Our target is the ribosome-associated translation inhibitor RaiA, from a Bdellovibrionales bacterium: MFNIISEDFDLTPAIRDGIKEKVDQVNEHLRKEHSISVYLSKSSEQLFTVRMNVRVGKKDITSSDTDRDFYAALSKAKDHLIRQVDRRNKKRIAMRHRQNYGGQ

Our starting binder is a nanobody of 125 residues: EVQLLESGGGLVQPGGSLRLSCAASGRTFSLAVMGWFRQAPGKGREFVATIQLTWGKTYYGDSVKGRFTISRDNSKNTAYLQMNSLRAEDTAVYYCAAAVFATRRPSRPEIYDYWGQGTQVTVSS

Modelled complex:
């Protein structure tokens, strides 16, 4: 599931489909369905900014990326979001290893 | 689906205050924005205010800017409209509205997928 805010340009079906594709990639990577919020803006210099937020447990994880090409900005934001989630999961895995072996 | 239920309307004197609530139920985690429109007798719907649920940004119609404040409580899936310094021209039916996908024109009623039944606000001495 996801929602979209587009501040500075119209939200066409093609843009909605492109965003859905990236959201599906995030959810597939996480192996669970998450609530994902997408925020789009465009500067007067024709630079596109894409922000993505995913709520994992009670924590919000946010990415933001900018490019002259909208689909490049979207792809960068998606990859950045995944890397941030992976970093959190790596930290959680390490904490589980300490707990599992700490009383041995 | 999403259902919207307004409350808090009523009769108030000029200069008074009123707070409207809009409770959303159903698939509410998919909502991008919640907001308010109003319609006085014989007139079209006028944009009042909207708030981005995740990002917190607010927008106001020119006639209410500085007097009305929109807010939300995401834990209750509820948006609020605090109306201060009320005037006779604020008399209208106030409709809550919500959208999953919102464009740069939050004042356009066409972007809103879900609508409440409306609540009457009457400003009269």
């Amino acid at each position: 599931m996801f929602n979209i805010i587009s501040e500075d340009f119209d939200l066409t079906p093609a843009i909605r489909d492109g965003i859905k594709e990236k959201v599906d990639q995030v959810n597939e990577h996480l192996r669970k369905e998450h609530s994902i919020s997408v925020y789009l803006s465009k500067s007067s210099e024709q630079l596109f900014t894409v922000r993505m937020n995913v709520r994992v447990g009670k924590k919000d994880i946010t990415s933001s990326d900018t490019d002259r090409d909208f689909y490049a900005a979207l792809s960068k934001a998606k990859d950045h979001l995944i890397r941030q989630v992976d970093r959190r999961n790596k930290k959680r895995i390490a904490m589980r290893h300490r707990q599992n072996y700490g009383g041995q | 689906e999403v259902q919207l239920l307004e409350s808090g309307g009523g009769l108030v004197q000029p200069g008074g205050s009123l707070r409207l609530s809009c409770a959303a139920s159903g698939r509410t985690f998919s909502l991008a924005v919640m907001g308010w429109f109003r319609q006085a007798p014989g007139k079209g719907r006028e944009f009042v205010a909207t708030i981005q649920l995740t990002w917190g940004k607010t927008y106001y119609g020119d006639s209410v800017k500085g007097r009305f404040t929109i807010s939300r409580d995401n834990s209750k899936n509820t948006a609020y409209l605090q109306m201060n310094s009320l005037r006779a021209e604020d008399t209208a039916v106030y409709y809550c509205a919500a959208a999953v996908f919102a464009t740069r024109r939050p004042s356009r009623p066409e972007i809103y997928d879900y609508w409440g039944q409306g609540t009457q606000v009457t400003v009269s001495s």

Residues are numbered sequentially along each chain, without an antibody numbering scheme. Every structure and outcome here is a computed prediction, unverified by measurement.

Let's look at the site. The binder's CDR3 runs alongside the target's first strand, making backbone hydrogen bonds to I4 and S6. CDR2 reaches across the target's strands to S37, Y39, R51 and N53, and also surrounds its E7 with polar side chains. CDR1 sits near the target's N-terminus. Each mutant is made from, and compared with, the best design so far, which I'll call the current lead.

We begin with F101Y in CDR3, where the phenylalanine rests against target F2, N3, I4 and the helix residue R16. The predicted classification for this mutant is strongly affinity-reducing. No reliable bound arrangement emerges, so I can only suggest that the added hydroxyl is hard to fit, or to hydrogen-bond, between strand and helix. We keep F101.

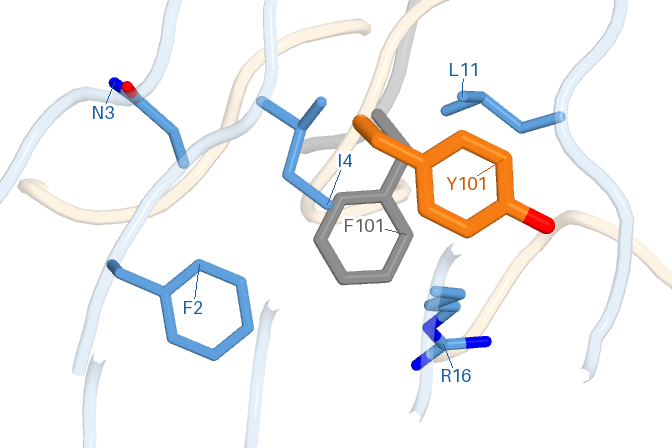
F101Y, with the old side chain in gray, the new one in orange, and target F2, N3, I4, L11 and R16 in blue. In every panel, a dashed line is a polar contact in that particular model; the text follows the consensus of the predictions, so the two can differ.

Next is W55D in CDR2. This tryptophan lies across target S37, Y39, R51 and N53. A note on this replacement: it greatly weakens predicted affinity. The binder can no longer be placed with confidence, presumably because a short, charged aspartate cannot cover the surface that a broad ring does. The tryptophan stays.

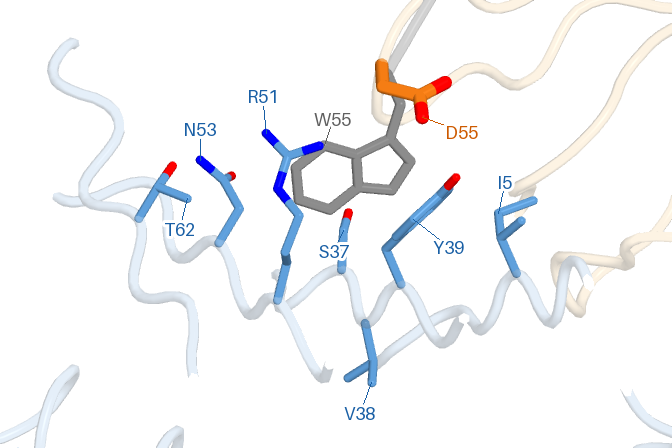
W55D laid onto the earlier pose, near target S37, Y39, R51 and N53.

Let's talk about Y59F, T103H and R105S together. In CDR2, Y59 hydrogen-bonds to target E7. In CDR3, T103 grazes target S6 and L11, and R105 has no consistent partner. The combination badly hurts predicted binding and leaves no dependable complex. Losing the tyrosine hydroxyl may contribute, but we cannot separate the three replacements, and none is kept.

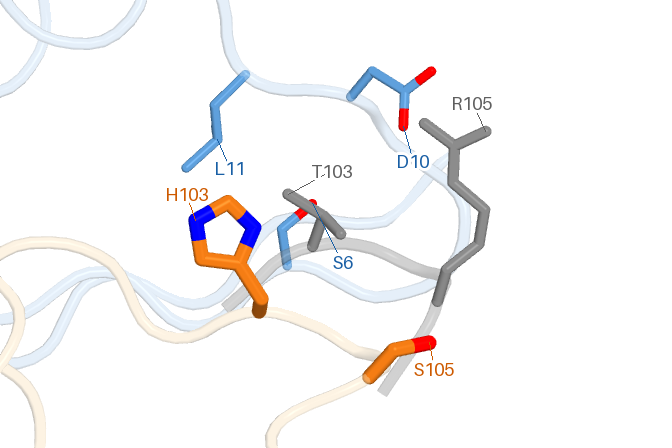
T103H and R105S beside target S6, D10 and L11.

Now take F29Y, V33I and R105F. In CDR1, F29 leans on target M1 and V33 brushes target I5, while binder R105 remains unengaged. According to the structural model, this mutant sharply decreases binding. Its position on the target is uncertain. Both CDR1 replacements add bulk, so crowding is possible, but no single change can be blamed. The current lead stands.

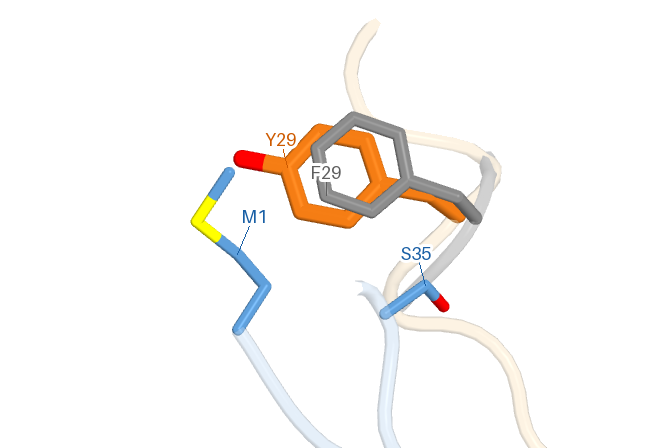
F29Y overlaid on the earlier pose, with target M1 and S35.

Back in CDR2, T54N replaces a threonine that both touches and hydrogen-bonds to target S37. Once it is made, the binder is expected to grip far more loosely than the current lead. We get no trustworthy geometry. Asparagine can also form hydrogen bonds, but perhaps lacks the reach and shape suited to this spot. We retain T54.

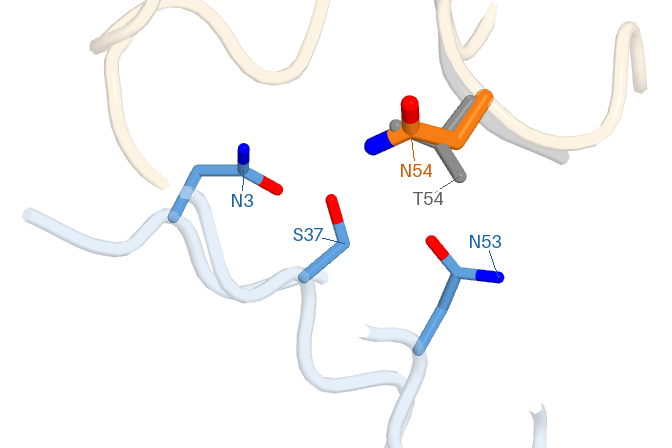
T54N placed on the earlier pose, with target N3, S37 and N53.

Consider R104W in CDR3. The arginine lies along target E7, D8 and F9, and its backbone bonds to that of target S6. This mutant's predicted classification is affinity-enhancing. Tryptophan preserves the backbone bond and the packing against E7 and D8, though not F9, and binder W55 now reaches target T62. A rigid ring may settle against this loop more readily than a flexible arginine. This becomes the current lead.

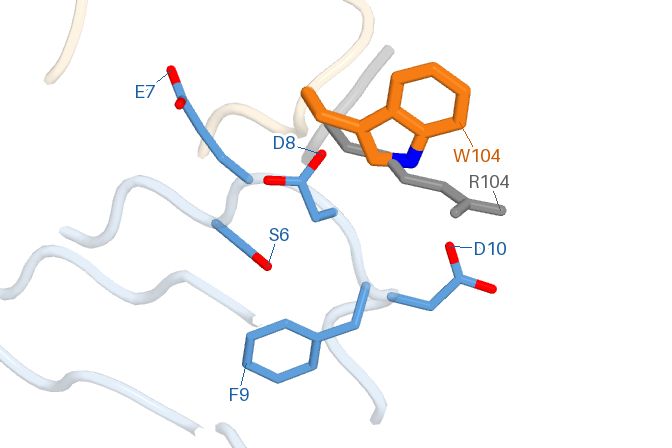
R104W alongside target S6, E7, D8, F9 and D10.

In the same binder loop we have V100Q. In the current lead, the valine only skims target F2, N3 and I4. Note that this replacement improves predicted affinity. Glutamine hydrogen-bonds to the backbone of target F2, packs against N3 and pairs its own backbone with that of I4. Its longer, polar side chain probably helps fasten CDR3 to the strand's edge. We carry Q100 forward with W104.

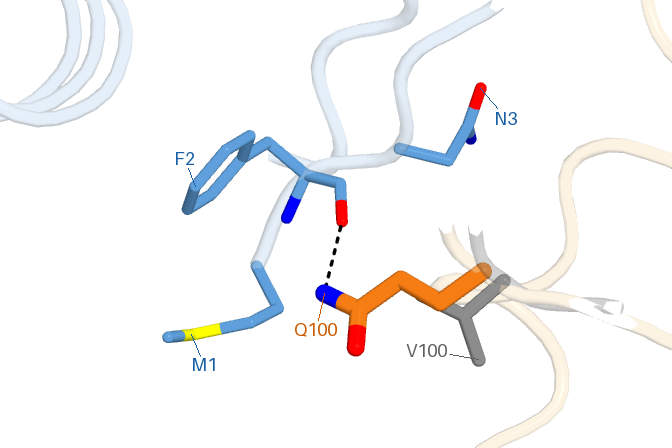
V100Q next to target M1, F2 and N3.

Let's turn to F101G, which removes the ring lying against target F2, I4 and R16. It severely hurts modelled binding. Glycine hardly reaches target I4, and binder Q100 loses its packing with target N3 and its backbone bond to I4, although binder W55 picks up target M52. The ring seems to fill space and steady the neighbouring strand pairing as well. F101 remains.

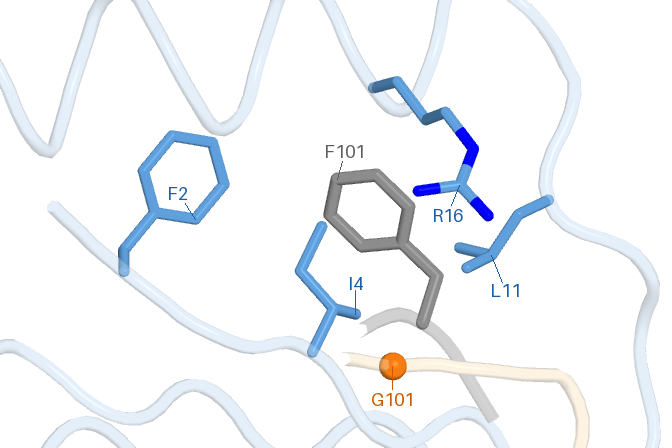
F101G among target F2, I4, L11 and R16.

Over in CDR1, R27K replaces an arginine in glancing contact with target M1. The model has binding essentially unaffected. Lysine does settle against M1, but exchanging one long, positive side chain for another at the periphery apparently matters little. The current lead keeps R27.

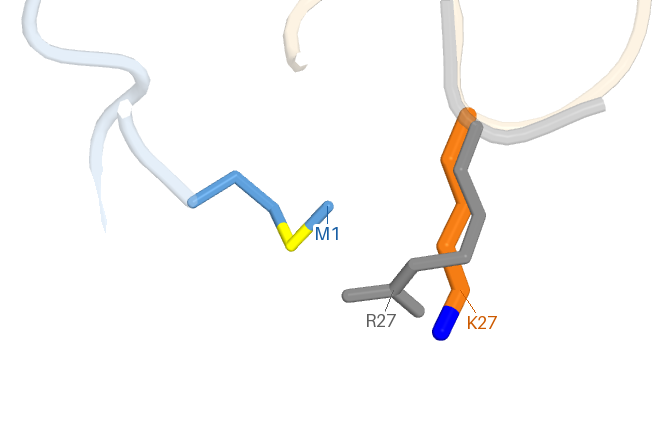
R27K beside target M1.

Our next mutant combines F29S, W55F and A102F. Binder F29 now rests on target S35, its backbone bonding to N3 and S35. Binder W55 covers target S37, Y39, R51, N53 and T62, and binder A102 pairs with the backbone of target I4 and S6. With these replacements, the predicted grip is much looser than the current lead's. S29 keeps only the bond to target S35, F55 trades target T62 for I5, and F102 keeps its pairing while also touching I5. Lost packing may outweigh the gains, but this mutant cannot tell us which change matters. We set it aside.

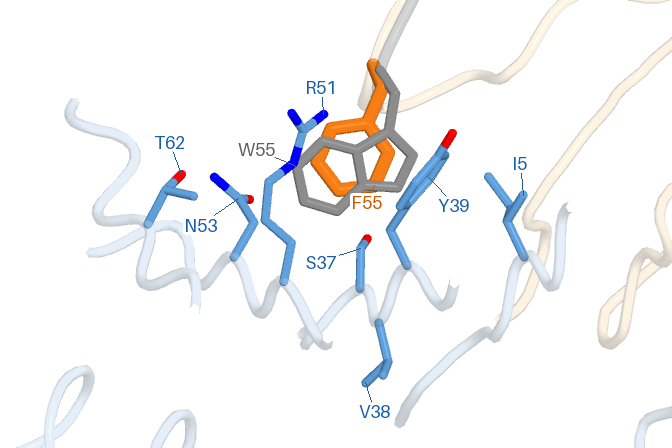
W55F within the triple mutant, with target I5, S37, Y39, R51, N53 and T62.

What about V33F? In the current lead, this CDR1 valine sits against target I5. We classify the mutant as strongly affinity-reducing in the prediction. There is no convincing bound structure to inspect, though a plausible reading is that the ring needs more room than this position offers. We stay with valine.

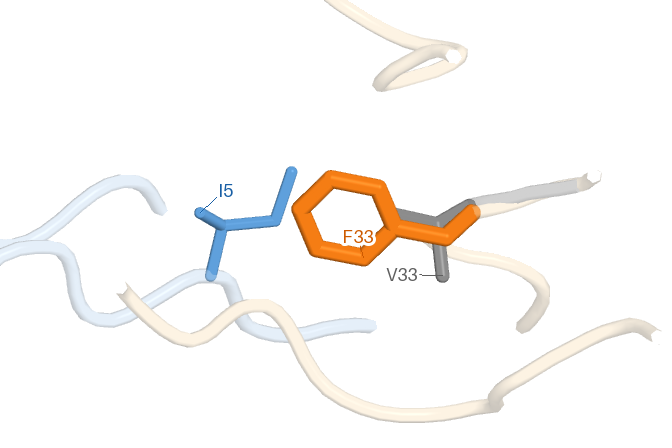
V33F superimposed on the earlier pose, near target I5.

Next door, A32I replaces an alanine whose methyl group meets target N3 and I5. The thing to note is that computed affinity weakens greatly. The binder finds no well-defined placement. I would infer that a small side chain lets CDR1 approach the strand closely, where a branched one would hold it off. A32 is retained.

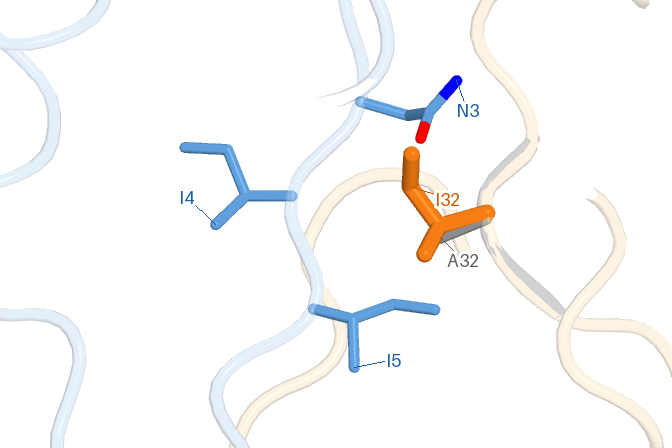
A32I laid onto the earlier pose, with target N3, I4 and I5.

Let's talk about W55F by itself, starting again from the tryptophan spanning target S37, Y39, R51, N53 and T62. It hurts predicted binding a great deal. Phenylalanine holds the other contacts but loses T62. An aromatic ring alone appears insufficient, and this patch probably needs tryptophan's larger surface. That could also account for the earlier triple mutant containing W55F. The current lead is unchanged.

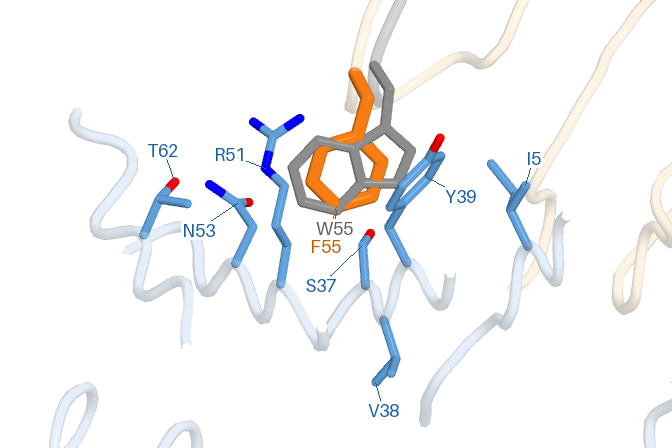
W55F alone, facing target S37, Y39, R51, N53 and T62.

Now we combine W55F, F101E and A102F. Binder W55 covers that same patch, F101 contacts target F2, I4 and R16, and binder A102 bonds to the backbone of target I4 and S6. According to the model, binding decreases steeply. E101 forms a salt bridge with target R16 and still touches I4, but loses F2. Both new phenylalanines touch target I5, F55 misses target T62, and binder K57 gains packing against target E7. The new charge pair apparently cannot offset the combined losses, and we adopt none of these replacements.

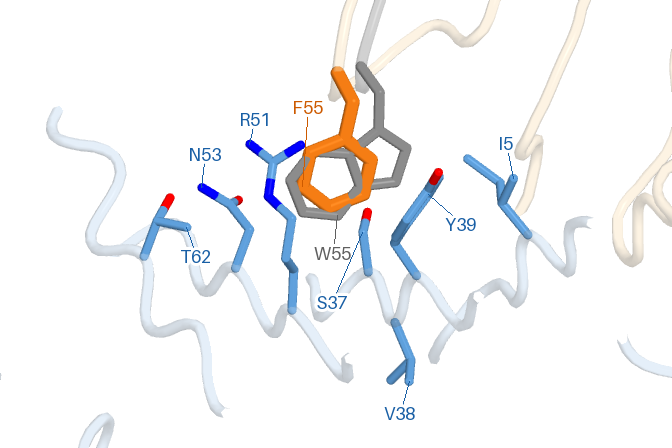
W55F in the mutant also carrying F101E and A102F, with target I5, S37, Y39, R51, N53 and T62.

Take F29L, S30N and T103V. Binder F29 lies on target S35, with backbone bonds to N3 and S35. Binder S30 only grazes target F2 and N3, as binder T103 does target S6. Once these are made, the binder is predicted to grip more tightly than the current lead. L29 has no lasting contact, but N30 nestles against target M1, F2 and N3, hydrogen-bonding to N3, S35 and the backbone of M1. V103 meets target D10, which also forms a salt bridge with binder R105, and binder T28 reaches target M1. The asparagine's network is an appealing explanation, though its effect is not isolated. All three replacements enter the current lead.

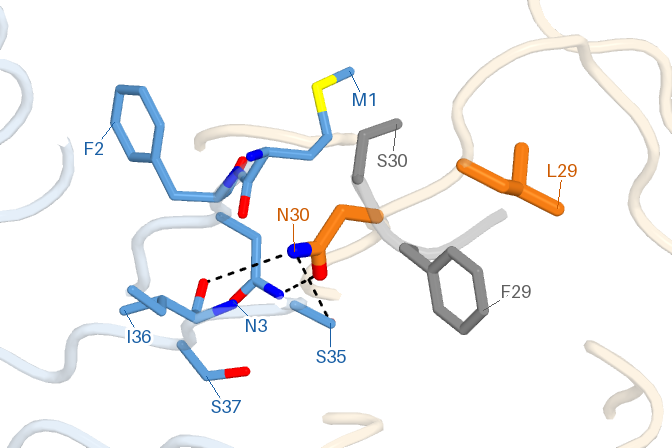
S30N and F29L near target M1, F2, N3 and S35.

From there, V103S replaces the valine resting against target D10. The predicted classification is affinity-reducing. Serine makes only faint contact with target S6 and D10. CDR1 changes too: L29 engages target N3 and S35, while binder T28 leaves target M1 and binder N30 loses its bond to M1 and its packing with F2. Valine's branched bulk may help seat the whole binder, although the contacts don't explain how the effect travels. We keep V103.

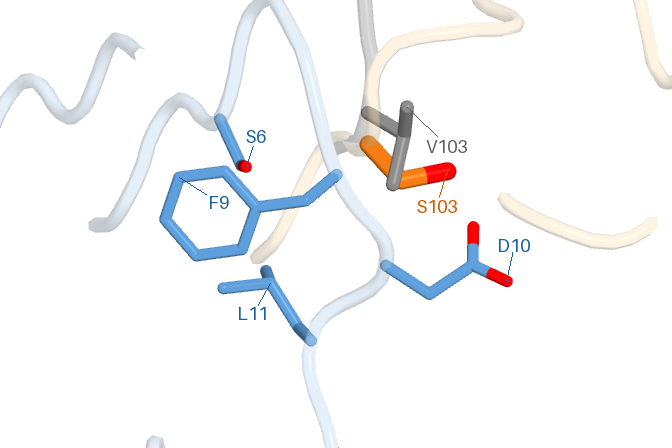
V103S with target S6, F9, D10 and L11.

Consider W104H. The tryptophan now lies against target I5 and E7, with its backbone bonded to S6. Note here that predicted affinity weakens. Histidine keeps the backbone bond but shifts to target F9 and D10, hydrogen-bonding to D10. Binder Y59 gains a bond to target E7 and binder L29 engages target S35, yet binder T28 and N30 lose the same contacts as in the previous mutant. The new hydrogen bonds seem worth less than the fit that the larger ring supports, so W104 stays.

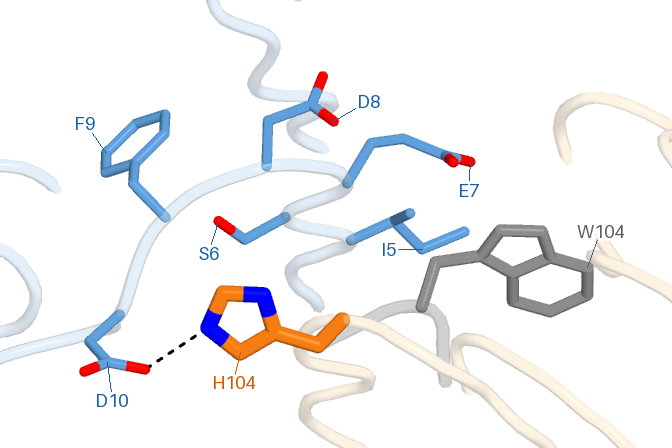
W104H beside target I5, S6, E7, F9 and D10.

Our best design therefore carries F29L, S30N, V100Q, T103V and R104W. It has a confidently modelled interface and is predicted to bind far better than the starting nanobody.

Here is its sequence: EVQLLESGGGLVQPGGSLRLSCAASGRTLNLAVMGWFRQAPGKGREFVATIQLTWGKTYYGDSVKGRFTISRDNSKNTAYLQMNSLRAEDTAVYYCAAAQFAVWRPSRPEIYDYWGQGTQVTVSS

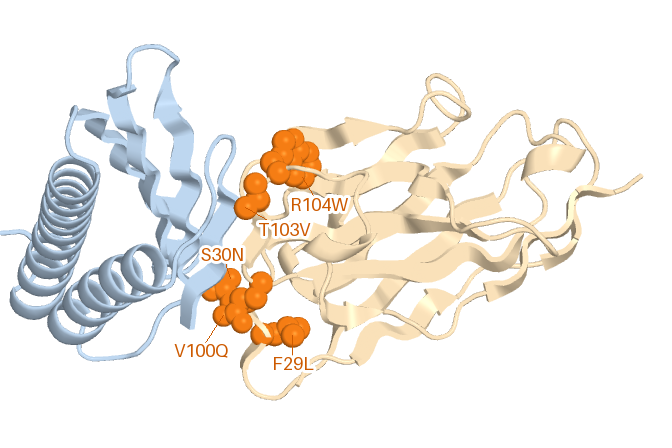
The whole final complex, with the target in pale blue, the binder in pale orange, and side chains that differ from the start as orange spheres.

So what does this target want? The predictions favor a CDR3 that pairs with the backbone of target I4 and S6 through binder positions 100, 102 and 104. Along that loop they favor glutamine at 100 to reach the backbone of target F2, phenylalanine at 101 between strand and helix, valine over serine at 103 beside target D10, and tryptophan over arginine or histidine at 104.

In CDR2, they favor T54 against target S37 and the broad W55 across the strands, while binder Q52 and K57 supply polar partners for target E7. In CDR1, they favor compact side chains at 32 and 33 and, as part of a combination, asparagine at 30 by the target's N-terminus.

They argue against shrinking binder W55, lengthening T54, putting large side chains at 32 or 33, and either removing the ring of F101 or adding a hydroxyl to it. In these predictions, a new hydrogen bond or salt bridge does not rescue a mutant that gives up a well-seated aromatic side chain.